Antibody mutations at the surface of a NUDIX domain-containing protein

The binder, an antibody Fv, covers two neighbouring features of a NUDIX domain-containing protein from Pseudonocardiaceae: a helix bearing a tryptophan, and a loop rich in aspartate and glutamate. All structures here are computed, and each change in binding is a model's estimate rather than a measurement.

Target sequence: MNFQFAQKAVVIQDGALLMVRKSAEDPHNPNRWELPGGRMKSHESIDEHLCREIWEEVGLKVAPGRPLSIWSWTMNGGSGAVTVVAVARACDVLDGTITEDNRDEDDYLAESEWVPLDAVLGRDVIPSQEHVLREIVAASLLGASR

Starting antibody: VH: QVQLQESGPGLVAPSQSLSITCTVSGFELKISSINWVRQPPGKGLEWLGMIRSKGTTYYNSALKSRLSISKDNSKSQVFLKMNSLHTDDTARYYCARRDKDNKDYWGQGTTVTVSS VL: DIVLTQSPASLSASVGETVTITCRASGNAYFALAWYQQKQGKSPQLLVYYISSLADGVPSRFSGSGSGTQYSLKINSLQPDDFGSYYCQHRFSKSKTFGGGTKLEIK

Structure prediction before any mutation:
Amino acid sequence: MNFQFAQKAVVIQDGALLMVRKSAEDPHNPNRWELPGGRMKSHESIDEHLCREIWEEVGLKVAPGRPLSIWSWTMNGGSGAVTVVAVARACDVLDGTITEDNRDEDDYLAESEWVPLDAVLGRDVIPSQEHVLREIVAASLLGASR
Amino acid sequence: QVQLQESGPGLVAPSQSLSITCTVSGFELKISSINWVRQPPGKGLEWLGMIRSKGTTYYNSALKSRLSISKDNSKSQVFLKMNSLHTDDTARYYCARRDKDNKDYWGQGTTVTVSS
Amino acid sequence: DIVLTQSPASLSASVGETVTITCRASGNAYFALAWYQQKQGKSPQLLVYYISSLADGVPSRFSGSGSGTQYSLKINSLQPDDFGSYYCQHRFSKSKTFGGGTKLEIK
Repeated sequence: MNFQFAQKAVVIQDGALLMVRKSAEDPHNPNRWELPGGRMKSHESIDEHLCREIWEEVGLKVAPGRPLSIWSWTMNGGSGAVTVVAVARACDVLDGTITEDNRDEDDYLAESEWVPLDAVLGRDVIPSQEHVLREIVAASLLGASR
Repeated sequence: QVQLQESGPGLVAPSQSLSITCTVSGFELKISSINWVRQPPGKGLEWLGMIRSKGTTYYNSALKSRLSISKDNSKSQVFLKMNSLHTDDTARYYCARRDKDNKDYWGQGTTVTVSS
Repeated sequence: DIVLTQSPASLSASVGETVTITCRASGNAYFALAWYQQKQGKSPQLLVYYISSLADGVPSRFSGSGSGTQYSLKINSLQPDDFGSYYCQHRFSKSKTFGGGTKLEIK
């Protein structure tokens, strides 16, 4: 049995959630929306890893905070199944504006966008993240009800 | 297995154009980026430019006016063209790829000498 | 574009010593800093990416560190096979830059 760890950032600013869209070339989830982040493949600490992923994918410098949700999914490949365990973490923006200029050369990402919280669930989201996104949106709207 | 191999003219006269072909195998060029790097004899490495999977190109700003990178996905080939050659362009020219797992692949390079 | 200044340009050291090579960036390189090794007559090989992550097969006596504009490659317990040239590289998506290199000679 093979496990991998992934982290996703929850960045909310002015009533909008930061999201990224998979490009049409993505082999698993073409054109679908998700939280920015990725699988941990380096010797980085968990904070360094999430900061680097967010800087790479969306160009922001963030402060990673508390975990908000944990979930998993299984991917199948020619060499066997891999279960990915993922944690969504609250992140505060420290600096920067959205840019795709820092991305990995061969990534499968398209545009990044601040998506209004009430529009998040109307997007075609990655199925493994749909439940997590519902939880995040519900919690955020309740916190902003004042 | 992943391989990159450069093929170039060897000797070129000043003021002419350089054309080098990078032939790749073991991965799909249409979903991959390729970088070009050169090294003058006894000198350091100099990044020349790159072509992304979708065809977008970026160049070293000091050389941009003389460089052109293109590719043919069906032939698994990437092309470097440099115009208006000077003797200072004498170097070993490499193509290179880094995959999304941060594995790094370089060709063995091809030497181009610019001399009359 | 970010300019990388490596120091020293050359270094002689004995087997078993610990050496440090530095790379100063003209602006914040964030996480986009890598180190390459090039042995005489060979293509460059990646040693370190994302400042401190070792590439596959690289011995743990190599380590990268740094932040902001200051970065270092450290080689503990220098071996004869470590002889060669070392380059830092910054790798933004539109622009890549190598440092000037450090030639490491074994006494």

Numbering is sequential along each chain. H: and L: mark the heavy and light chains, and residues without a prefix belong to the target.

In the starting model, L:Y30, L:F31, L:A32 and L:F92 gather around W55 on the helix, while L:Y50 meets R52 and E56. On the acidic loop, L:R91 and L:K96 form salt bridges with E105, L:K94 with D101, and H:R97 with D106. Each round is compared with the best design so far.

Round 1. L:F31Y, in CDR-L1, is predicted to strengthen binding. Tyrosine lies against C51, R52 and W55 just as phenylalanine does, and its hydroxyl finds no hydrogen-bond partner on the target. Elsewhere, D106 loses its salt bridge with H:R97 but gains one with H:R52, along with hydrogen bonds to H:S53. The ring's own contacts do not explain the gain. The mutation is carried forward.

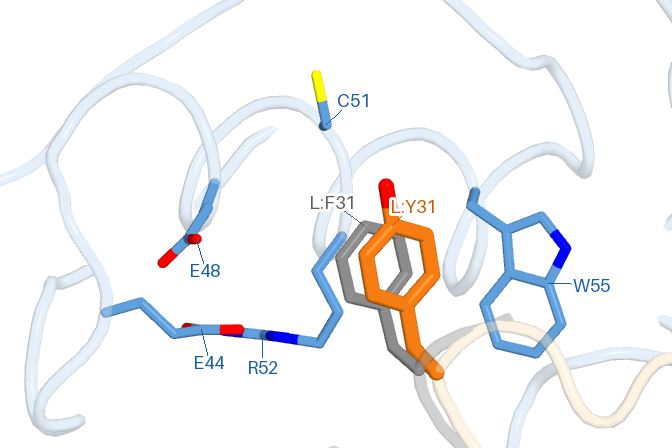
L:F31Y beside C51, R52 and W55, with the old side chain in gray, the new one in orange and target residues in blue. Dashes in these pictures mark polar contacts in a single prediction; the text follows the consensus of the predictions, so the two can differ.

Round 2. With L:S93Y, in CDR-L3, the antibody is predicted to bind far worse. The serine rests against D101 and hydrogen-bonds to its backbone, whereas the tyrosine variant cannot be placed on the target with confidence. A large, rigid ring may not fit so close to the acidic loop. The mutation is dropped.

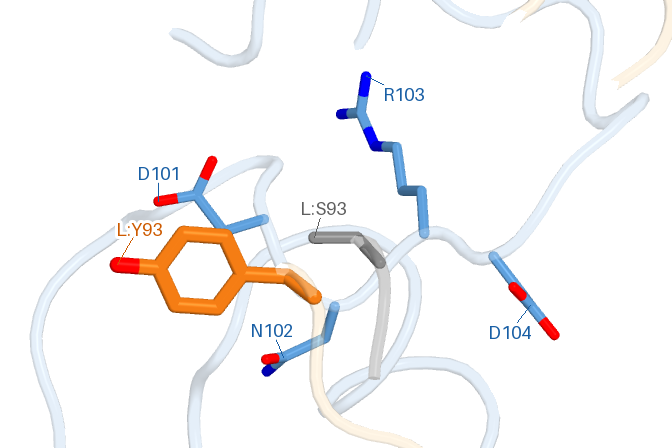
L:S93Y with target residues D101, N102, R103 and D104.

Round 3. L:S93L is predicted to strengthen binding. In place of serine's hydrogen bond to D101 there is now one between the two backbones, and leucine lies against both D101 and E105. H:S33, H:N35 and H:M50 also gain contacts with E105, while H:R52 and H:S53 release D106. Leucine, smaller and more flexible than tyrosine, plausibly fills space along the loop without crowding it. It is kept.

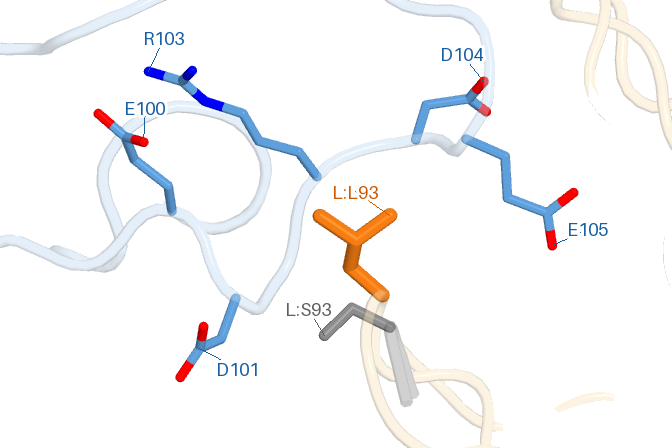
L:S93L amid the target loop, including D101, D104 and E105.

Round 4. H:D101N, in CDR-H3, leaves predicted binding essentially unchanged. Although this aspartate pairs with K41 in the starting model, it only grazes the lysine in the best design so far, as does the neutral asparagine. The charge appears to contribute little, and the mutation is not adopted.

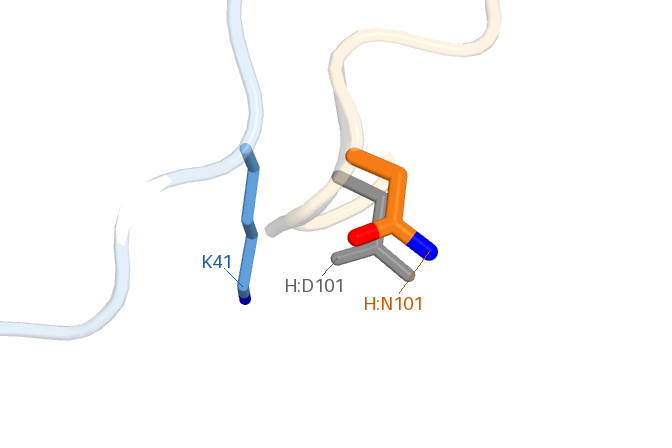
H:D101N near target residue K41.

Round 5. The double mutant L:Y30E/L:F92R is predicted to bind better. Both original rings lie against W55. L:E30 preserves that contact and adds a hydrogen bond, as a carboxylate can with a tryptophan's ring NH. L:R92 instead turns to the acidic loop, resting on D101 and hydrogen-bonding to N102. L:Y50 loses a hydrogen bond to R52, and L:K96 no longer packs against E105. Polar groups may suit these sites better than rings do, but neither mutation can be credited alone. Both are carried forward.

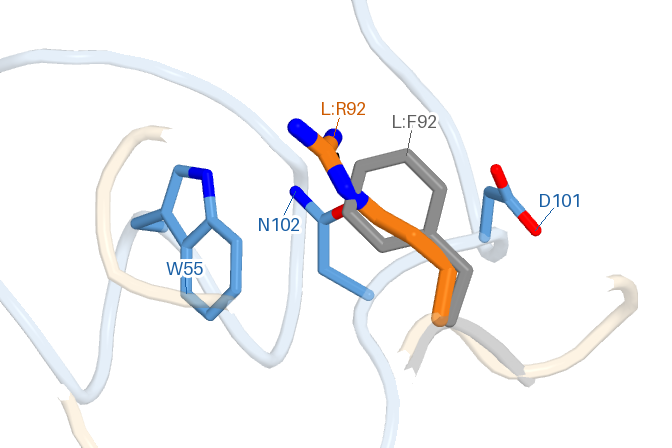
L:F92R with target residues W55, D101 and N102.

Round 6. L:A32S, in CDR-L1, is predicted to weaken binding. Alanine's methyl group sits against W55, whereas serine scarcely reaches it. A hydroxyl is probably a poor substitute for this small nonpolar contact, so alanine stays.

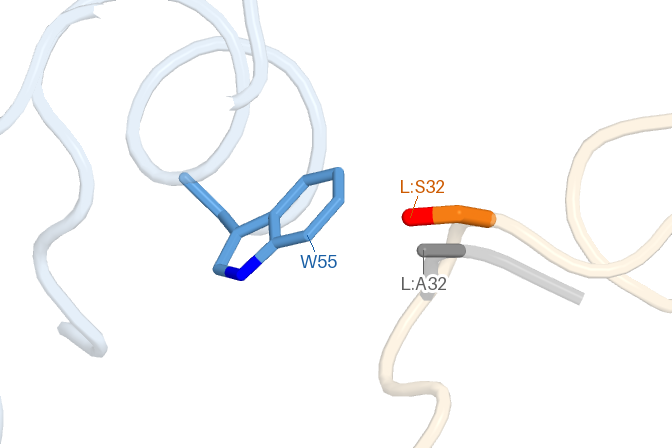
L:A32S next to target residue W55.

Round 7. H:I31T, in CDR-H1, makes no appreciable difference to predicted binding. Isoleucine and threonine both merely brush D106 and Y108, which suggests a position too peripheral for the added polarity to matter. Isoleucine is retained.

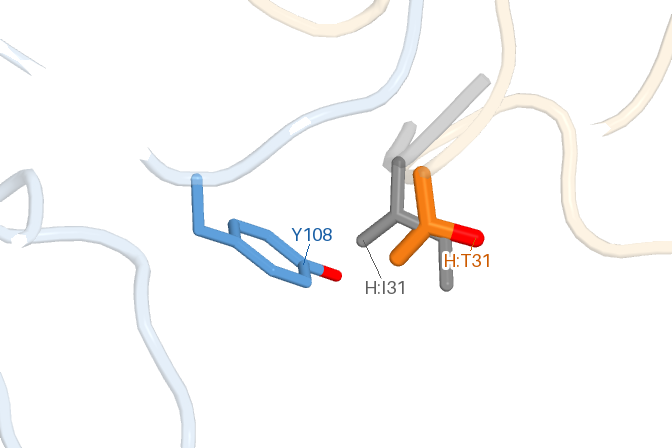
H:I31T near target residue Y108.

Round 8. After H:S53F, in CDR-H2, predicted binding is about the same. Serine has no persistent contact, while phenylalanine settles against E25, D106 and Y108, and the backbone of H:I31 gains a hydrogen bond to Y108. However, H:R52 loses its salt bridge with D107, and the hydrogen bond from H:S33 to E105 shifts to that residue's backbone. The gains and losses may cancel. The mutation is set aside.

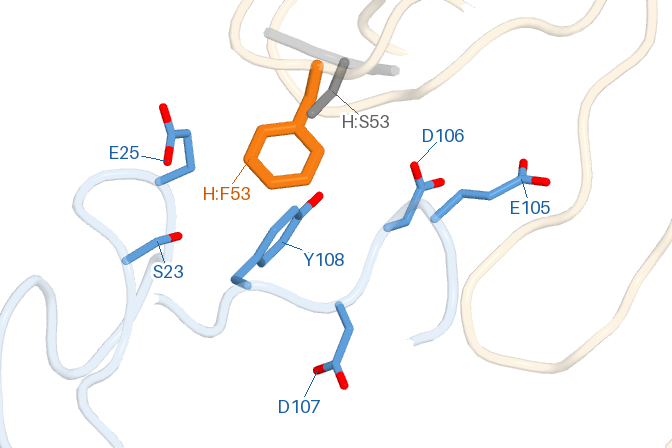
H:S53F among target residues E25, D106, D107 and Y108.

Round 9. H:R52A, also in CDR-H2, is predicted to weaken binding. Arginine hydrogen-bonds to the backbone of E105 and forms a salt bridge with D107, and alanine makes no lasting contact. New contacts of L:Y50 with D104 and L:R92 with W55 do not make up the difference. The likely cost is the removal of a long, positive side chain from beside the acidic loop. Arginine stays.

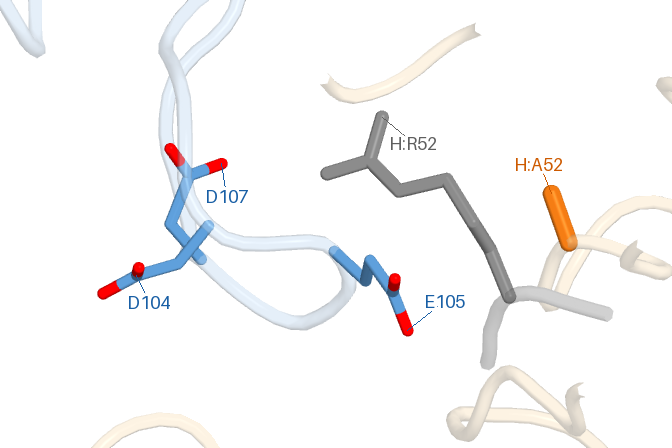
H:R52A with target residues D104, E105 and D107.

Round 10. H:S33R/L:E30V is predicted to bind far worse. Before mutation, H:S33 in CDR-H1 hydrogen-bonds to E105 and D106, and L:E30 to W55. The variant yields no reliable bound structure. Arginine may be too bulky for a site so close to the loop, despite its complementary charge, and valine cannot form glutamate's hydrogen bond. Their effects cannot be separated, and both are dropped.

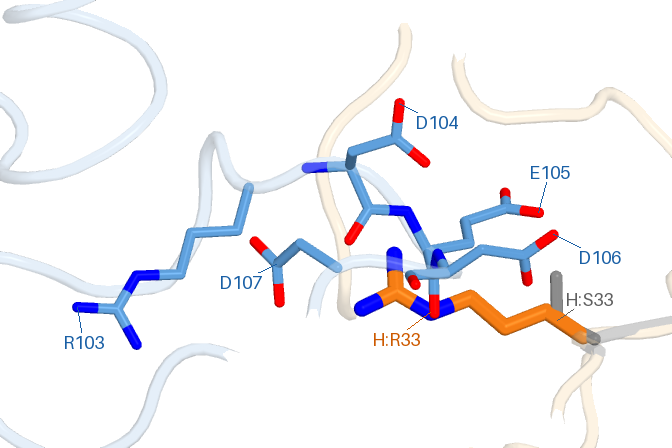
H:S33R, with the variant laid onto the earlier design's pose, beside target residues D104, E105, D106 and D107.

Round 11. L:S52K/L:R91K leaves predicted binding about level. In CDR-L2, L:K52 forms a salt bridge with E48, where serine has no regular partner. In CDR-L3, L:K91 gives up arginine's salt bridge with E105 and only skims D104 and E105. L:Y50 also gains a hydrogen bond to D104. One ion pair may compensate for the other, or neither may matter much. The pair is not adopted.

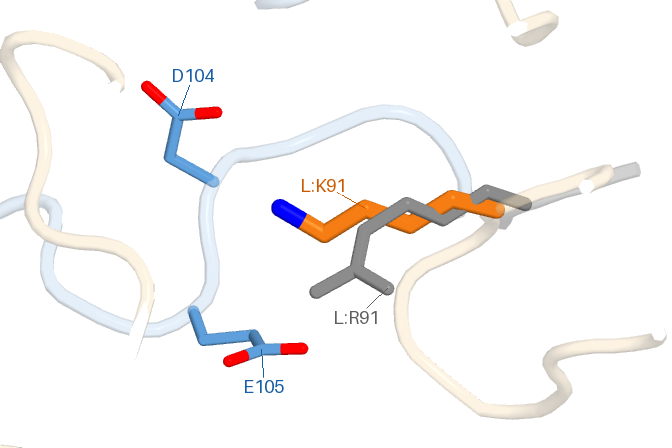
L:R91K near target residues D104 and E105.

Round 12. H:R52K/L:Y31F also has little effect on predicted binding. Lysine makes only glancing contact with E105, losing arginine's bonds to it and to D107, while phenylalanine covers C51, R52 and W55 as tyrosine does. H:S33 shifts to the backbone of E105, and L:Y50 and L:L93 gain hydrogen bonds to D104 and D101, respectively. Set beside round 9, this suggests that positive charge or length at H:52 matters more than arginine's particular bonds. It also cautions against reading too much into the hydroxyl added in round 1, although neither mutation is isolated here. Neither is kept.

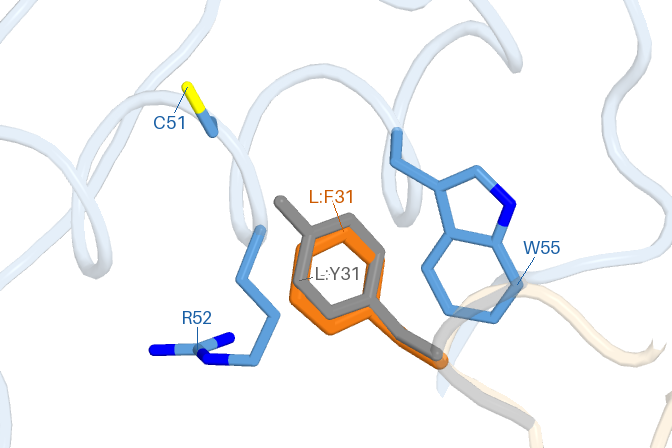
L:Y31F against target residues C51, R52 and W55.

Round 13. H:S33A is predicted to bind about as well as the best design so far. Alanine gives up serine's side-chain hydrogen bonds to E105 and D106, but rests against E105 and preserves the backbone hydrogen bond to D106. L:K94 gains packing against D101. The hydroxyl thus seems dispensable, consistent with a site that mainly needs a small residue. Serine nevertheless stays.

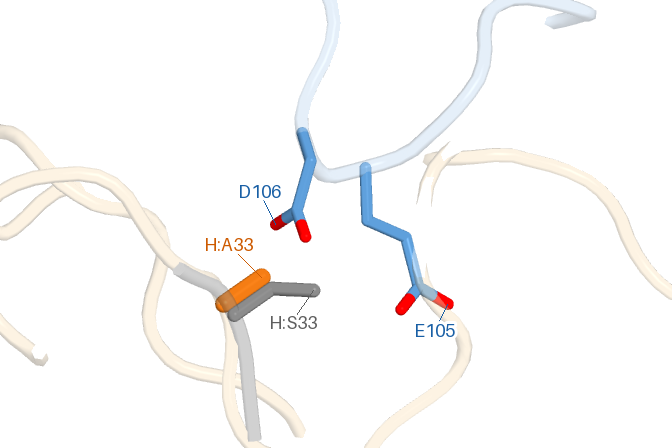
H:S33A beside target residues E105 and D106.

Round 14. L:E30V/L:R91N is predicted to weaken binding. Valine still lies against W55 but has no hydrogen bond to it, and asparagine, shorter than arginine and uncharged, hardly reaches E105. L:Y50 gains a hydrogen bond to D104. Either loss could be responsible, and both mutations are discarded. Since this variant still docks with L:V30, suspicion for the larger loss in round 10 falls on H:S33R, though that remains an inference.

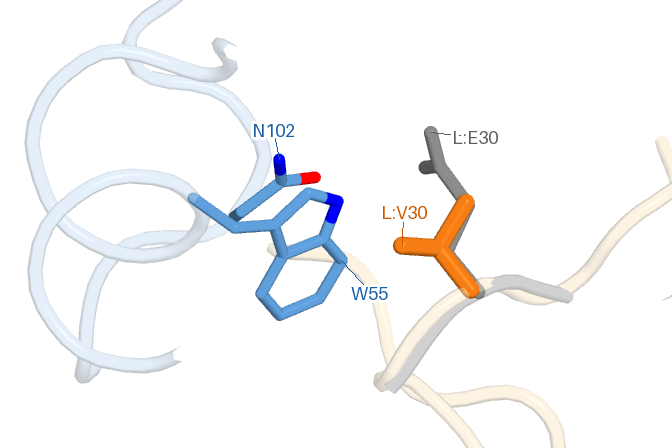
L:E30V with target residues W55 and N102.

Round 15. With H:S32N, in CDR-H1, predicted binding hardly moves. Both side chains lie at the fringe of D106. The variant loses the contact of H:K54 with E25, including their salt bridge, and the salt bridge of H:R97 with D106, which suggests that these pairings carry little weight. The mutation is not adopted.

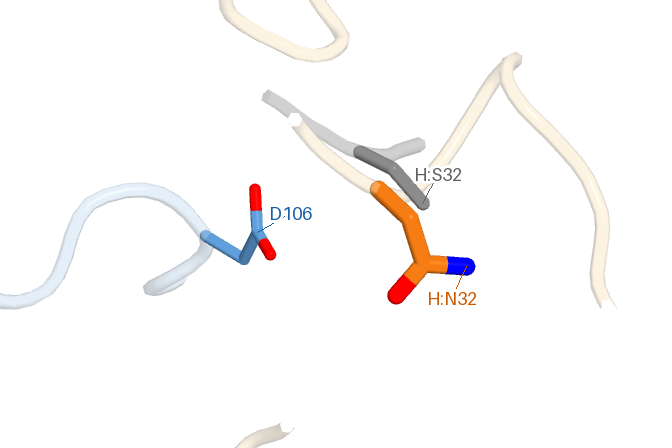
H:S32N near target residue D106.

Round 16. H:I31V is neutral for predicted binding. Valine, like isoleucine and threonine, makes only marginal contact with D106 and Y108, so the position appears indifferent to modest changes of size or polarity. Isoleucine remains.

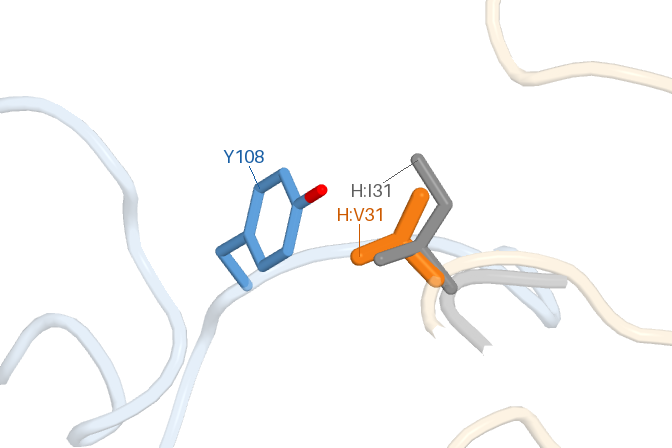
H:I31V near target residue Y108.

The best design overall is that of round 5, which carries L:Y30E/L:F31Y/L:F92R/L:S93L and an unchanged heavy chain. It is predicted to bind far better than the starting antibody, and its interface is modelled with confidence.

Final antibody: VH: QVQLQESGPGLVAPSQSLSITCTVSGFELKISSINWVRQPPGKGLEWLGMIRSKGTTYYNSALKSRLSISKDNSKSQVFLKMNSLHTDDTARYYCARRDKDNKDYWGQGTTVTVSS VL: DIVLTQSPASLSASVGETVTITCRASGNAEYALAWYQQKQGKSPQLLVYYISSLADGVPSRFSGSGSGTQYSLKINSLQPDDFGSYYCQHRRLKSKTFGGGTKLEIK

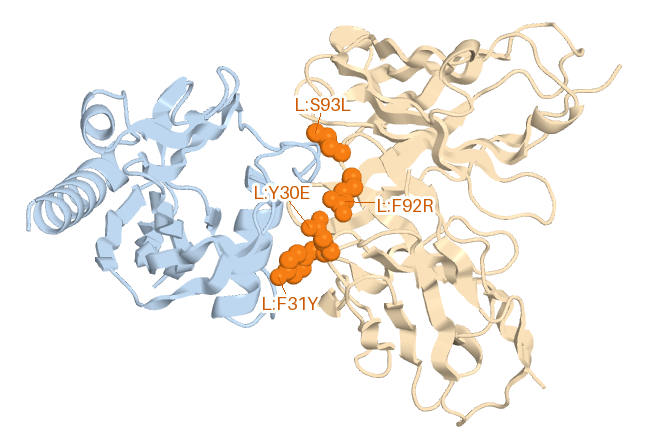
The final complex, with the target in pale blue, the antibody in pale orange and the side chains that differ from the start as orange spheres.

On the target's helix, the predictions favor nonpolar packing around W55: an aromatic ring at L:31, with tyrosine preferred in the single-mutation comparison, and alanine rather than serine at L:32. They also favor glutamate at L:30, hydrogen-bonded to W55, together with arginine at L:92, directed toward D101 and N102.

Along the acidic loop, the predictions favor leucine at L:93, a small residue at H:33 and a long, positive side chain at H:52. E105 is held by H:N35, H:M50, L:R91 and L:K96, although none of these is tested alone. The substitutions tried at H:31, H:32, H:53 and H:101 make little difference. The changes to avoid are tyrosine at L:93, serine at L:32, alanine at H:52, and valine at L:30 combined with either arginine at H:33 or asparagine at L:91.